Substitutions in a minibinder against bacterial heat-shock protein Hsp15

Target, Hsp15: MTDCESTVRVDKWLWATRIFKTRSLASESCKAGKVKVADLKAKPSREVTPGDIITVRKNGVNMRLKVLEIIEKRVGAKTVAEYLKDLTPEEDYAAAREHRKTMPQFSRSSSTPRPTRKERQAWEEFFAKENK

Starting binder: PYPPPEEMSDEELDRMIRVLKRVIRRAIREGHVPVAEMGLQYYGRYADDYDEYMEFYRAIMALQ

Folding the sequences together gives this model.
């Protein structure tokens, strides 16, 4: 029987264990319904404890992760295994890799590998407006 | 011309991803296929989110 004296928000834990690159990405994924704890959609603030099973839809994979220990600070890649056990079947990762090989791309997004001057100017205008 | 994601802080990466999504969505709303496609190419470099990439891709294809 585990004593639940401390917990951590699921979005923070997913960021701390490097499942998501940023806290915002983790929180947005929870809000989008891509994160579940015990098979229930989890708000970003949902607290988790050791032994919890977290499901994360990411990169075409339904990842299945066991919380080994809680942590509130982002750890280096080498130490992630102390906090998280990946229960995802390898065949699920393999299937996602196969889908990525067939992933469509815009090979004709321009008539050449480089965008035209007009396209680049339009890009700069769109980007500048949204970067404010 | 933009730094690779490995060289960015969490806050810089968050901002870049948010801006890229806004650019793609606006370009789709305005029917601007070249900008939407360029945005998606950048988005794939930074966001590492296959499902969202495919949603954008399908929306851009619907314009054509």

All structures and outcomes below were computed by a model, not measured in an experiment.

(1) The first candidate changed binder Tyr2 to Phe. This loop tyrosine hydrogen-bonded to target Trp123 and rested against target Phe127. By the model, the candidate was about as likely to bind as the starting design, which remained the current lead. Phe2 lay against both target rings, suggesting that aromatic contact could stand in for the hydrogen bond.

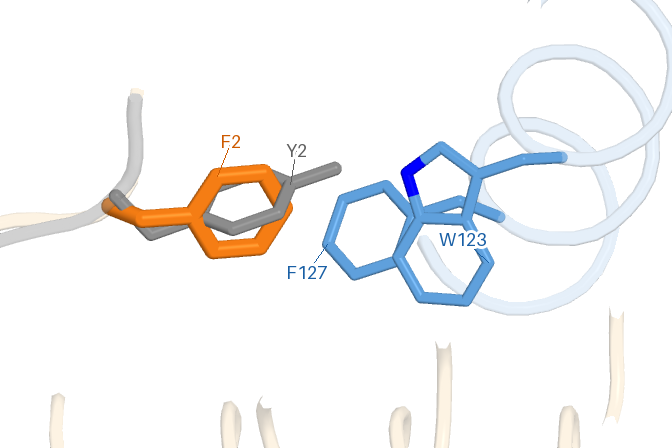
Binder Tyr2 (gray) to Phe (orange), with target Trp123 and Phe127 in blue. Throughout, dashed lines are the polar contacts of just the one model drawn; only those that persist from model to model count as bonds in the text.

(2) Val19 to Leu and Ala27 to Thr in helix 1 were combined with Tyr57 to Leu and Ile60 to Val in helix 3. Val19 had touched target Phe127, Glu130 and Asn131; Ala27, target Phe126; Tyr57, target Pro104 and Phe106; and Ile60, target Phe106. The model judged binding less likely, and the set was dropped. Three positions kept their partners, but the shorter Val60 lost Phe106, one possible cause among the four changes.

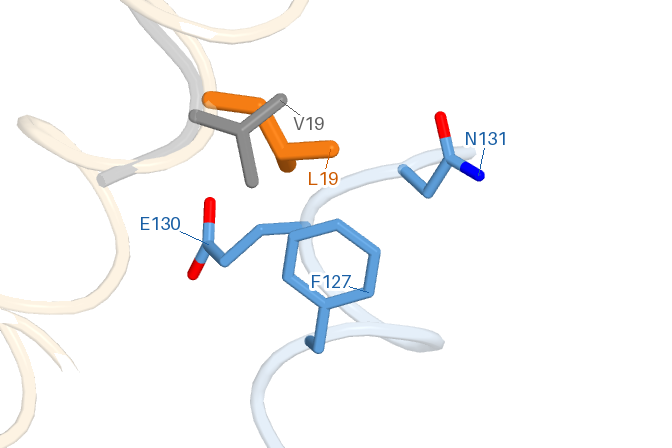
Val19 to Leu, with target Phe127, Glu130 and Asn131.

(3) Leu13 to Trp enlarged a helix 1 residue lying against target Lys21 and Thr22. Predicted binding was essentially unchanged, so leucine stayed. The tryptophan also reached target Leu25, but binder Ile17 lost its contact there, so the larger ring may simply have traded one interaction for another.

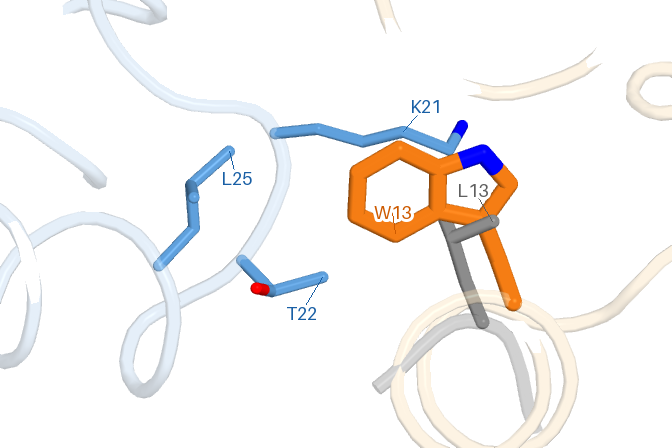
Leu13 to Trp, with target Lys21, Thr22 and Leu25.

(4) Arg26 to Asn replaced a helix 1 residue that touched target Phe126 and formed a salt bridge with target Glu130, close to the like charge of target Lys129. The model found binding neither more nor less likely, and the current lead stood. Asn26 kept the Phe126 contact and hydrogen-bonded to Glu130. Removing an attraction and a repulsion together may have balanced out.

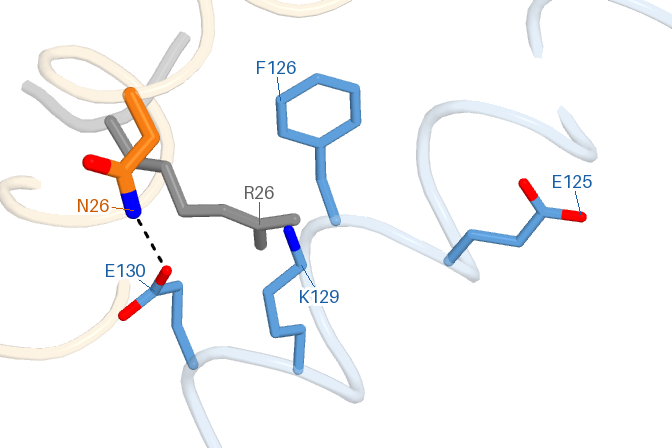
Arg26 to Asn, with target Glu125, Phe126, Lys129 and Glu130.

(5) This candidate carried Asp10 to Tyr, Met16 to His and Val23 to Phe in helix 1, plus Gln64 to Leu at the C-terminus. Asp10 had hydrogen-bonded to target Trp15 and touched target Thr22, Met16 had met target Phe127, and Gln64 had grazed target Phe106. Val23 had nestled among target Trp123, Phe126, Phe127 and Glu130. Binding became far less likely in the model, and the candidate was discarded. It could not be placed reliably on the target, leaving its contacts unknown. Crowding by binder Phe23 was plausible but not tested alone.

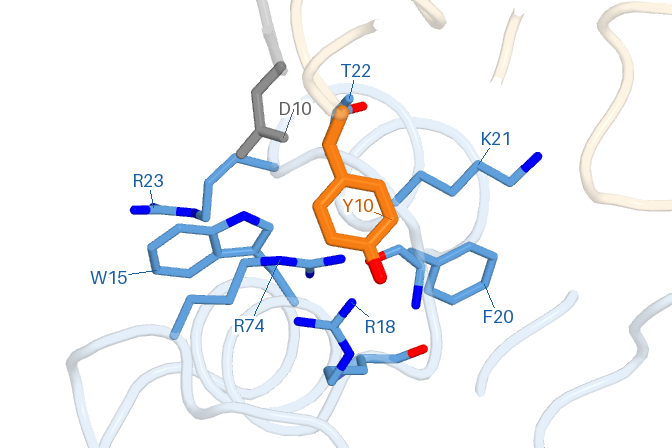
Asp10 to Tyr, laid onto the earlier design's pose, near target Trp15, Lys21, Thr22 and Arg74.

(6) Asp10 to Ser shortened the helix 1 residue beside target Trp15 and Thr22 and removed its charge. The modelled likelihood of binding hardly moved, and aspartate was retained. Ser10 preserved the hydrogen bond to Trp15, suggesting that a small polar group sufficed, although binder Asp48 and Asp49 lost their salt bridges.

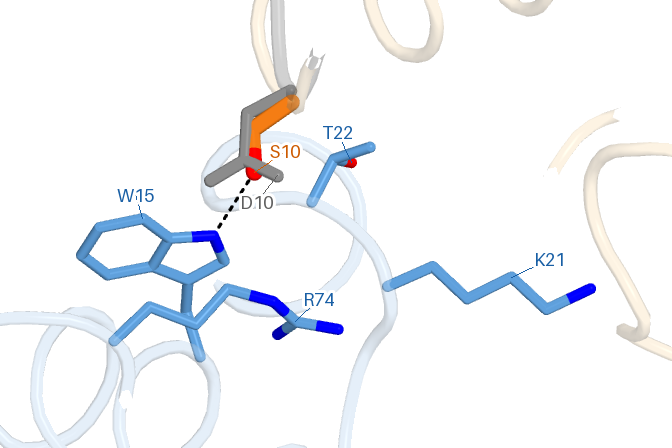
Asp10 to Ser, with target Trp15, Lys21, Thr22 and Arg74.

(7) Asp14 to Glu, Leu20 to Lys, Glu37 to Asp and Asp51 to Phe spanned all three helices. Asp14 had hydrogen-bonded to target Thr22 and Ser24, Leu20 had touched target Trp123, Glu37 had touched target Phe106, and Asp51 had paired with target Arg57. The model rated this candidate far less likely to bind, and it was set aside. No dependable bound arrangement emerged. Placing a lysine in a hydrophobic contact or losing the salt bridge could have contributed.

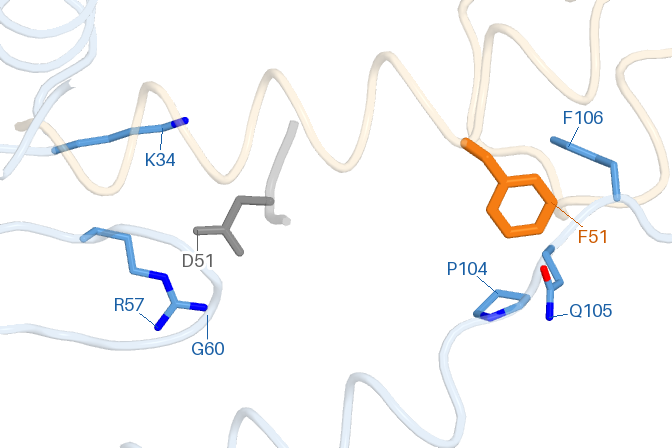
Asp51 to Phe, laid onto the earlier design's pose, near target Lys34, Arg57 and Gly60.

(8) Gly44 to Met added a side chain at a helix 2 position with no consistent target contact. The candidate was far more likely to bind, by the model, and became the current lead. Met44 only brushed target Arg100 and Met103, so direct contact did not explain the size of the gain. Replacing flexible glycine with a helix-favoring residue may have steadied the binder.

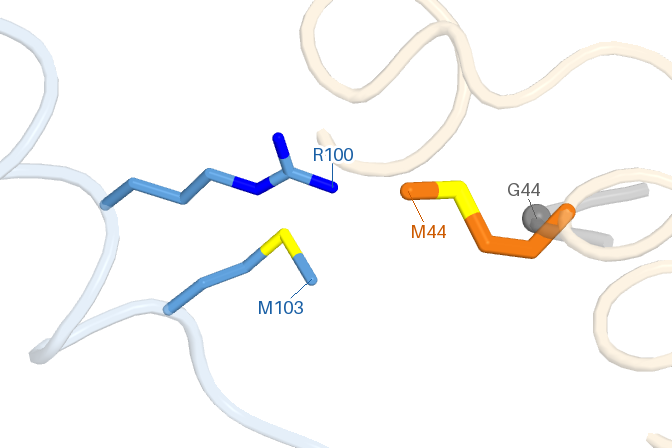
Gly44 to Met, with target Arg100 and Met103.

(9) Val19 to Thr introduced a hydroxyl where helix 1 met target Phe127, Glu130 and Asn131. The model considered binding more likely, and Thr19 joined Met44 in the current lead. Threonine kept these contacts and added a hydrogen bond to Asn131. Its valine-like shape and polar group probably suited this boundary between aromatic and polar surface.

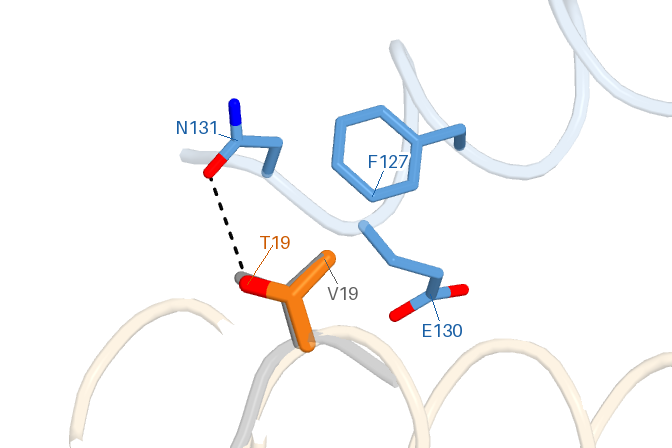
Val19 to Thr, with target Phe127, Glu130 and Asn131.

(10) Arg22 to His in helix 1 accompanied Val35 to Ile and Gln41 to Glu in helix 2, and Asp48 to His in the following loop. Arg22 had made a salt bridge to target Glu130 and a hydrogen bond to its backbone. Val35 had touched target Ala122, Trp123 and Phe126; Gln41, target Phe106; and Asp48, only faintly, target Lys21 and Asn59. The combination was predicted to be far less likely to bind and was not kept. His22 still touched Glu130 but lost both polar interactions, while the other three kept their partners. That loss, or the altered charges at binder positions 41 and 48, may have mattered.

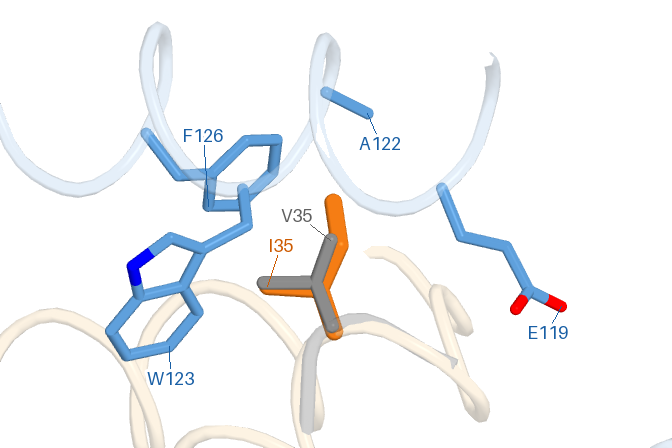
Val35 to Ile, with target Glu119, Ala122, Trp123 and Phe126.

(11) Tyr2 to Asp, Tyr42 to Asn, Asp49 to Phe and Tyr53 to Asp were made together. Tyr2 had engaged target Trp123 and Phe127, and Tyr42 in helix 2 had also met Trp123. Loop residue Asp49 had skimmed target Leu25 and Asn59, while Tyr53 in helix 3 had touched target Phe106 and hydrogen-bonded to its backbone. The computed likelihood of binding fell sharply, leaving the current lead in place. Phe49 reached target Arg100 and Met103, but the tyrosine replacements made little or no contact. Lost aromatic packing was one likely contributor.

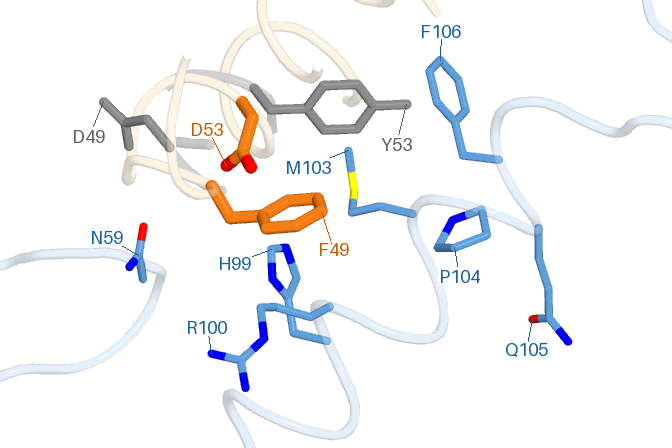
Asp49 to Phe and Tyr53 to Asp, with target Asn59, Arg100, Met103 and Phe106.

(12) Met38 to Trp and Ala47 to Gln in helix 2 came with Tyr50 to Asp and Tyr53 to Leu in helix 3. Met38 had touched target Pro115 and Trp123; Ala47, marginally, target Lys21 and Leu25; Tyr50, target Asn59, Arg100 and Met103; and Tyr53, target Phe106. By the model, this candidate was less likely to bind, and it was dropped. Trp38 kept the same partners, Gln47 settled against Leu25 and Asp50 formed a salt bridge with Arg100, but Leu53 made no lasting contact. Losing the tyrosine rings may have outweighed the additions.

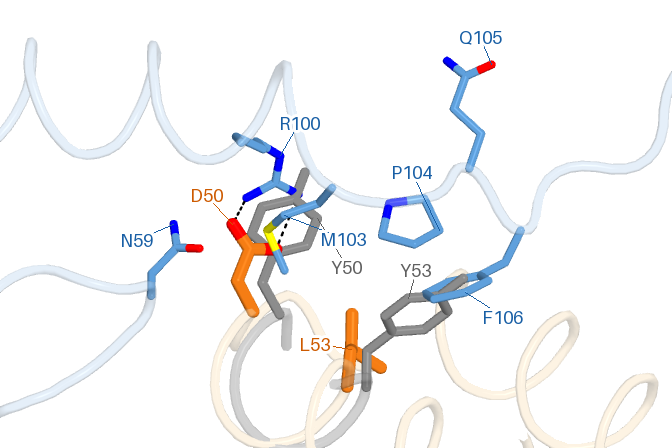
Tyr50 to Asp and Tyr53 to Leu, with target Asn59, Arg100, Met103 and Phe106.

(13) Leu13 to Ile, Pro34 to Thr, Gln41 to Tyr and Tyr50 to Asp altered all three helices. The first three residues had touched target Thr22, Glu119 and Phe106, respectively, and Tyr50 had lain against target Asn59, Arg100 and Met103. The model made binding far less likely, so none was carried forward. Ile13 and Thr34 kept their partners, Tyr41 left Phe106 and grazed target Pro113, and Asp50 again paired with Arg100. That salt bridge evidently did not offset the combined changes, whose separate effects were unresolved.

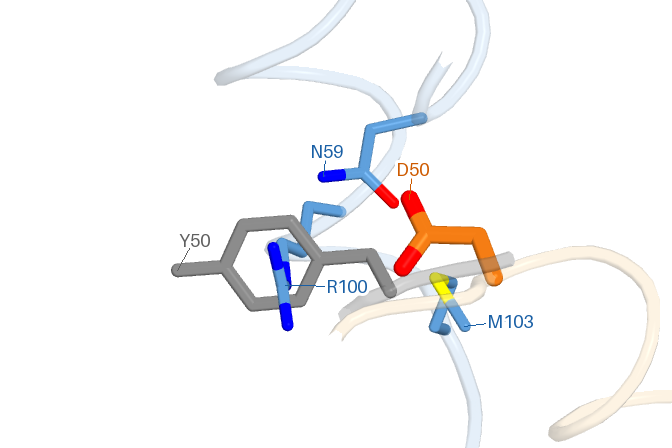
Tyr50 to Asp, with target Asn59, Arg100 and Met103.

(14) Asp48 to Tyr changed a loop residue in only glancing contact with target Lys21 and Asn59. Binding was far less likely according to the model, and aspartate stayed. Tyr48 lay against target Asn59, Arg100 and Met103, but binder Tyr50 lost Arg100 and binder Gln41 lost target Phe106. The ring may have displaced a neighbor, or the loop may have needed its negative charge, which the earlier histidine also removed.

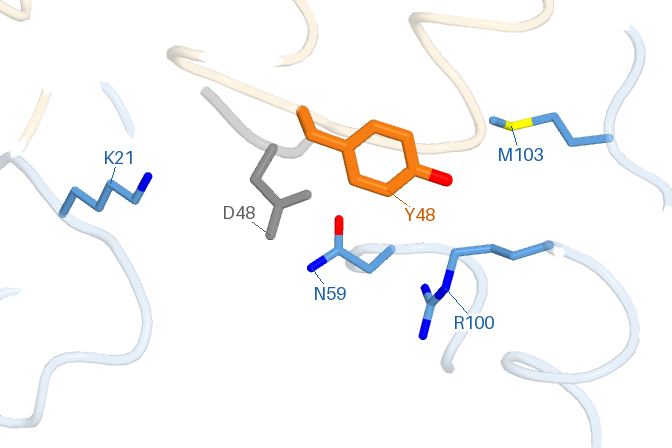
Asp48 to Tyr, with target Lys21, Asn59, Arg100 and Met103.

(15) Asp49 to Ser altered the adjacent loop residue, which lightly touched target Leu25 and Asn59. The current lead was retained, as the model found this candidate far less likely to bind. Ser49 still grazed Asn59, but binder Gln41, Asp51 and Met54 lost interactions with target Phe106, Asn59 and Met103, respectively. The aspartate may have held the loop in shape, consistent with the earlier candidate containing Phe49.

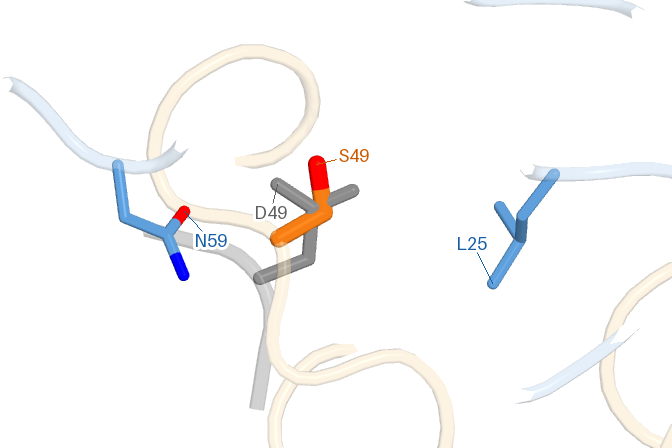
Asp49 to Ser, with target Leu25 and Asn59.

(16) Val23 to Ile in helix 1 was combined with Glu37 to Gln and Arg45 to Lys in helix 2, and Glu55 to Ile in helix 3. Val23 had sat among target Trp123, Phe126, Phe127 and Glu130, Glu55 had brushed target Lys34, and the other two had no persistent contact. This candidate was more likely to bind, by the model, and became the current lead. Ile23 kept the same partners, Gln37 reached target Phe106, and Lys45 and Ile55 made no stable contact. Binder Met44 now packed against target Met103, and binder Asp48 formed a salt bridge with target Arg100. Fuller packing or reduced negative charge may have helped, but no substitution was isolated.

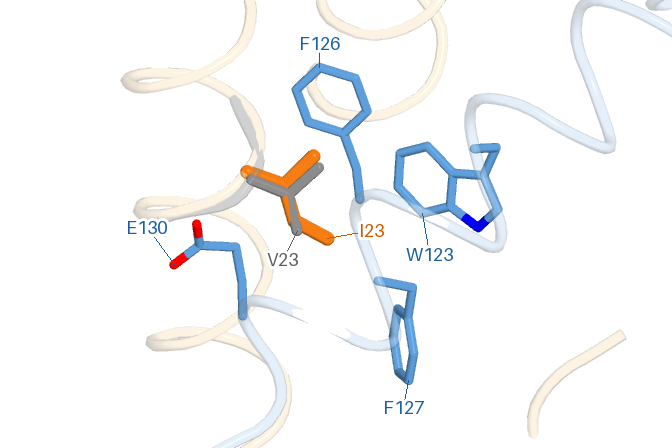
Val23 to Ile, with target Trp123, Phe126, Phe127 and Glu130.

The best design overall carried Val19 to Thr, Val23 to Ile, Glu37 to Gln, Gly44 to Met, Arg45 to Lys and Glu55 to Ile. By the model, it was far more likely to bind than the starting design, and its interface was predicted with confidence.

Final binder: PYPPPEEMSDEELDRMIRTLKRIIRRAIREGHVPVAQMGLQYYMKYADDYDEYMIFYRAIMALQ

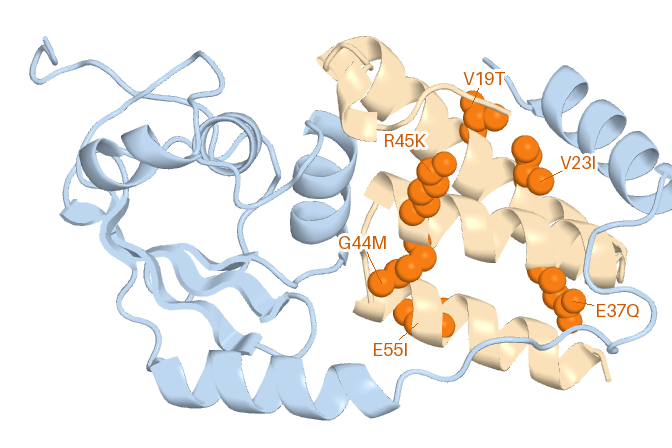
The final complex, with the target in pale blue, the binder in pale orange and side chains that differ from the start as orange spheres.

The predictions favored hydrophobic and aromatic coverage of two target surfaces. Target Trp123, Phe126 and Phe127 were covered by binder Tyr2, Met16, Leu20, Ile23, Ala27, Val35, Met38 and Tyr42. The target stretch from Arg100 to Phe106 was met by binder Leu40, Met44, Tyr50, Tyr53, Met54, Tyr57, Ile60 and Met61. Polar interactions completed the interface, with binder Asp14, Lys21, Arg22 and Asp48 engaging target Ser24, Glu28, Glu130 and Arg100, respectively.

The clearest predicted preferences in the binder were methionine over glycine at 44, threonine over valine at 19, and aspartate at both 48 and 49. Phe2, Ser10, Trp13 and Asn26 were tolerated without benefit. The predictions disfavored replacing either of those loop aspartates, even when the replacement added contacts. On evidence from combined substitutions only, they also argued against removing the helix 3 tyrosines, placing a bulky ring at 23, introducing charge at 20 or giving up the salt bridges from binder Arg22 and Asp51.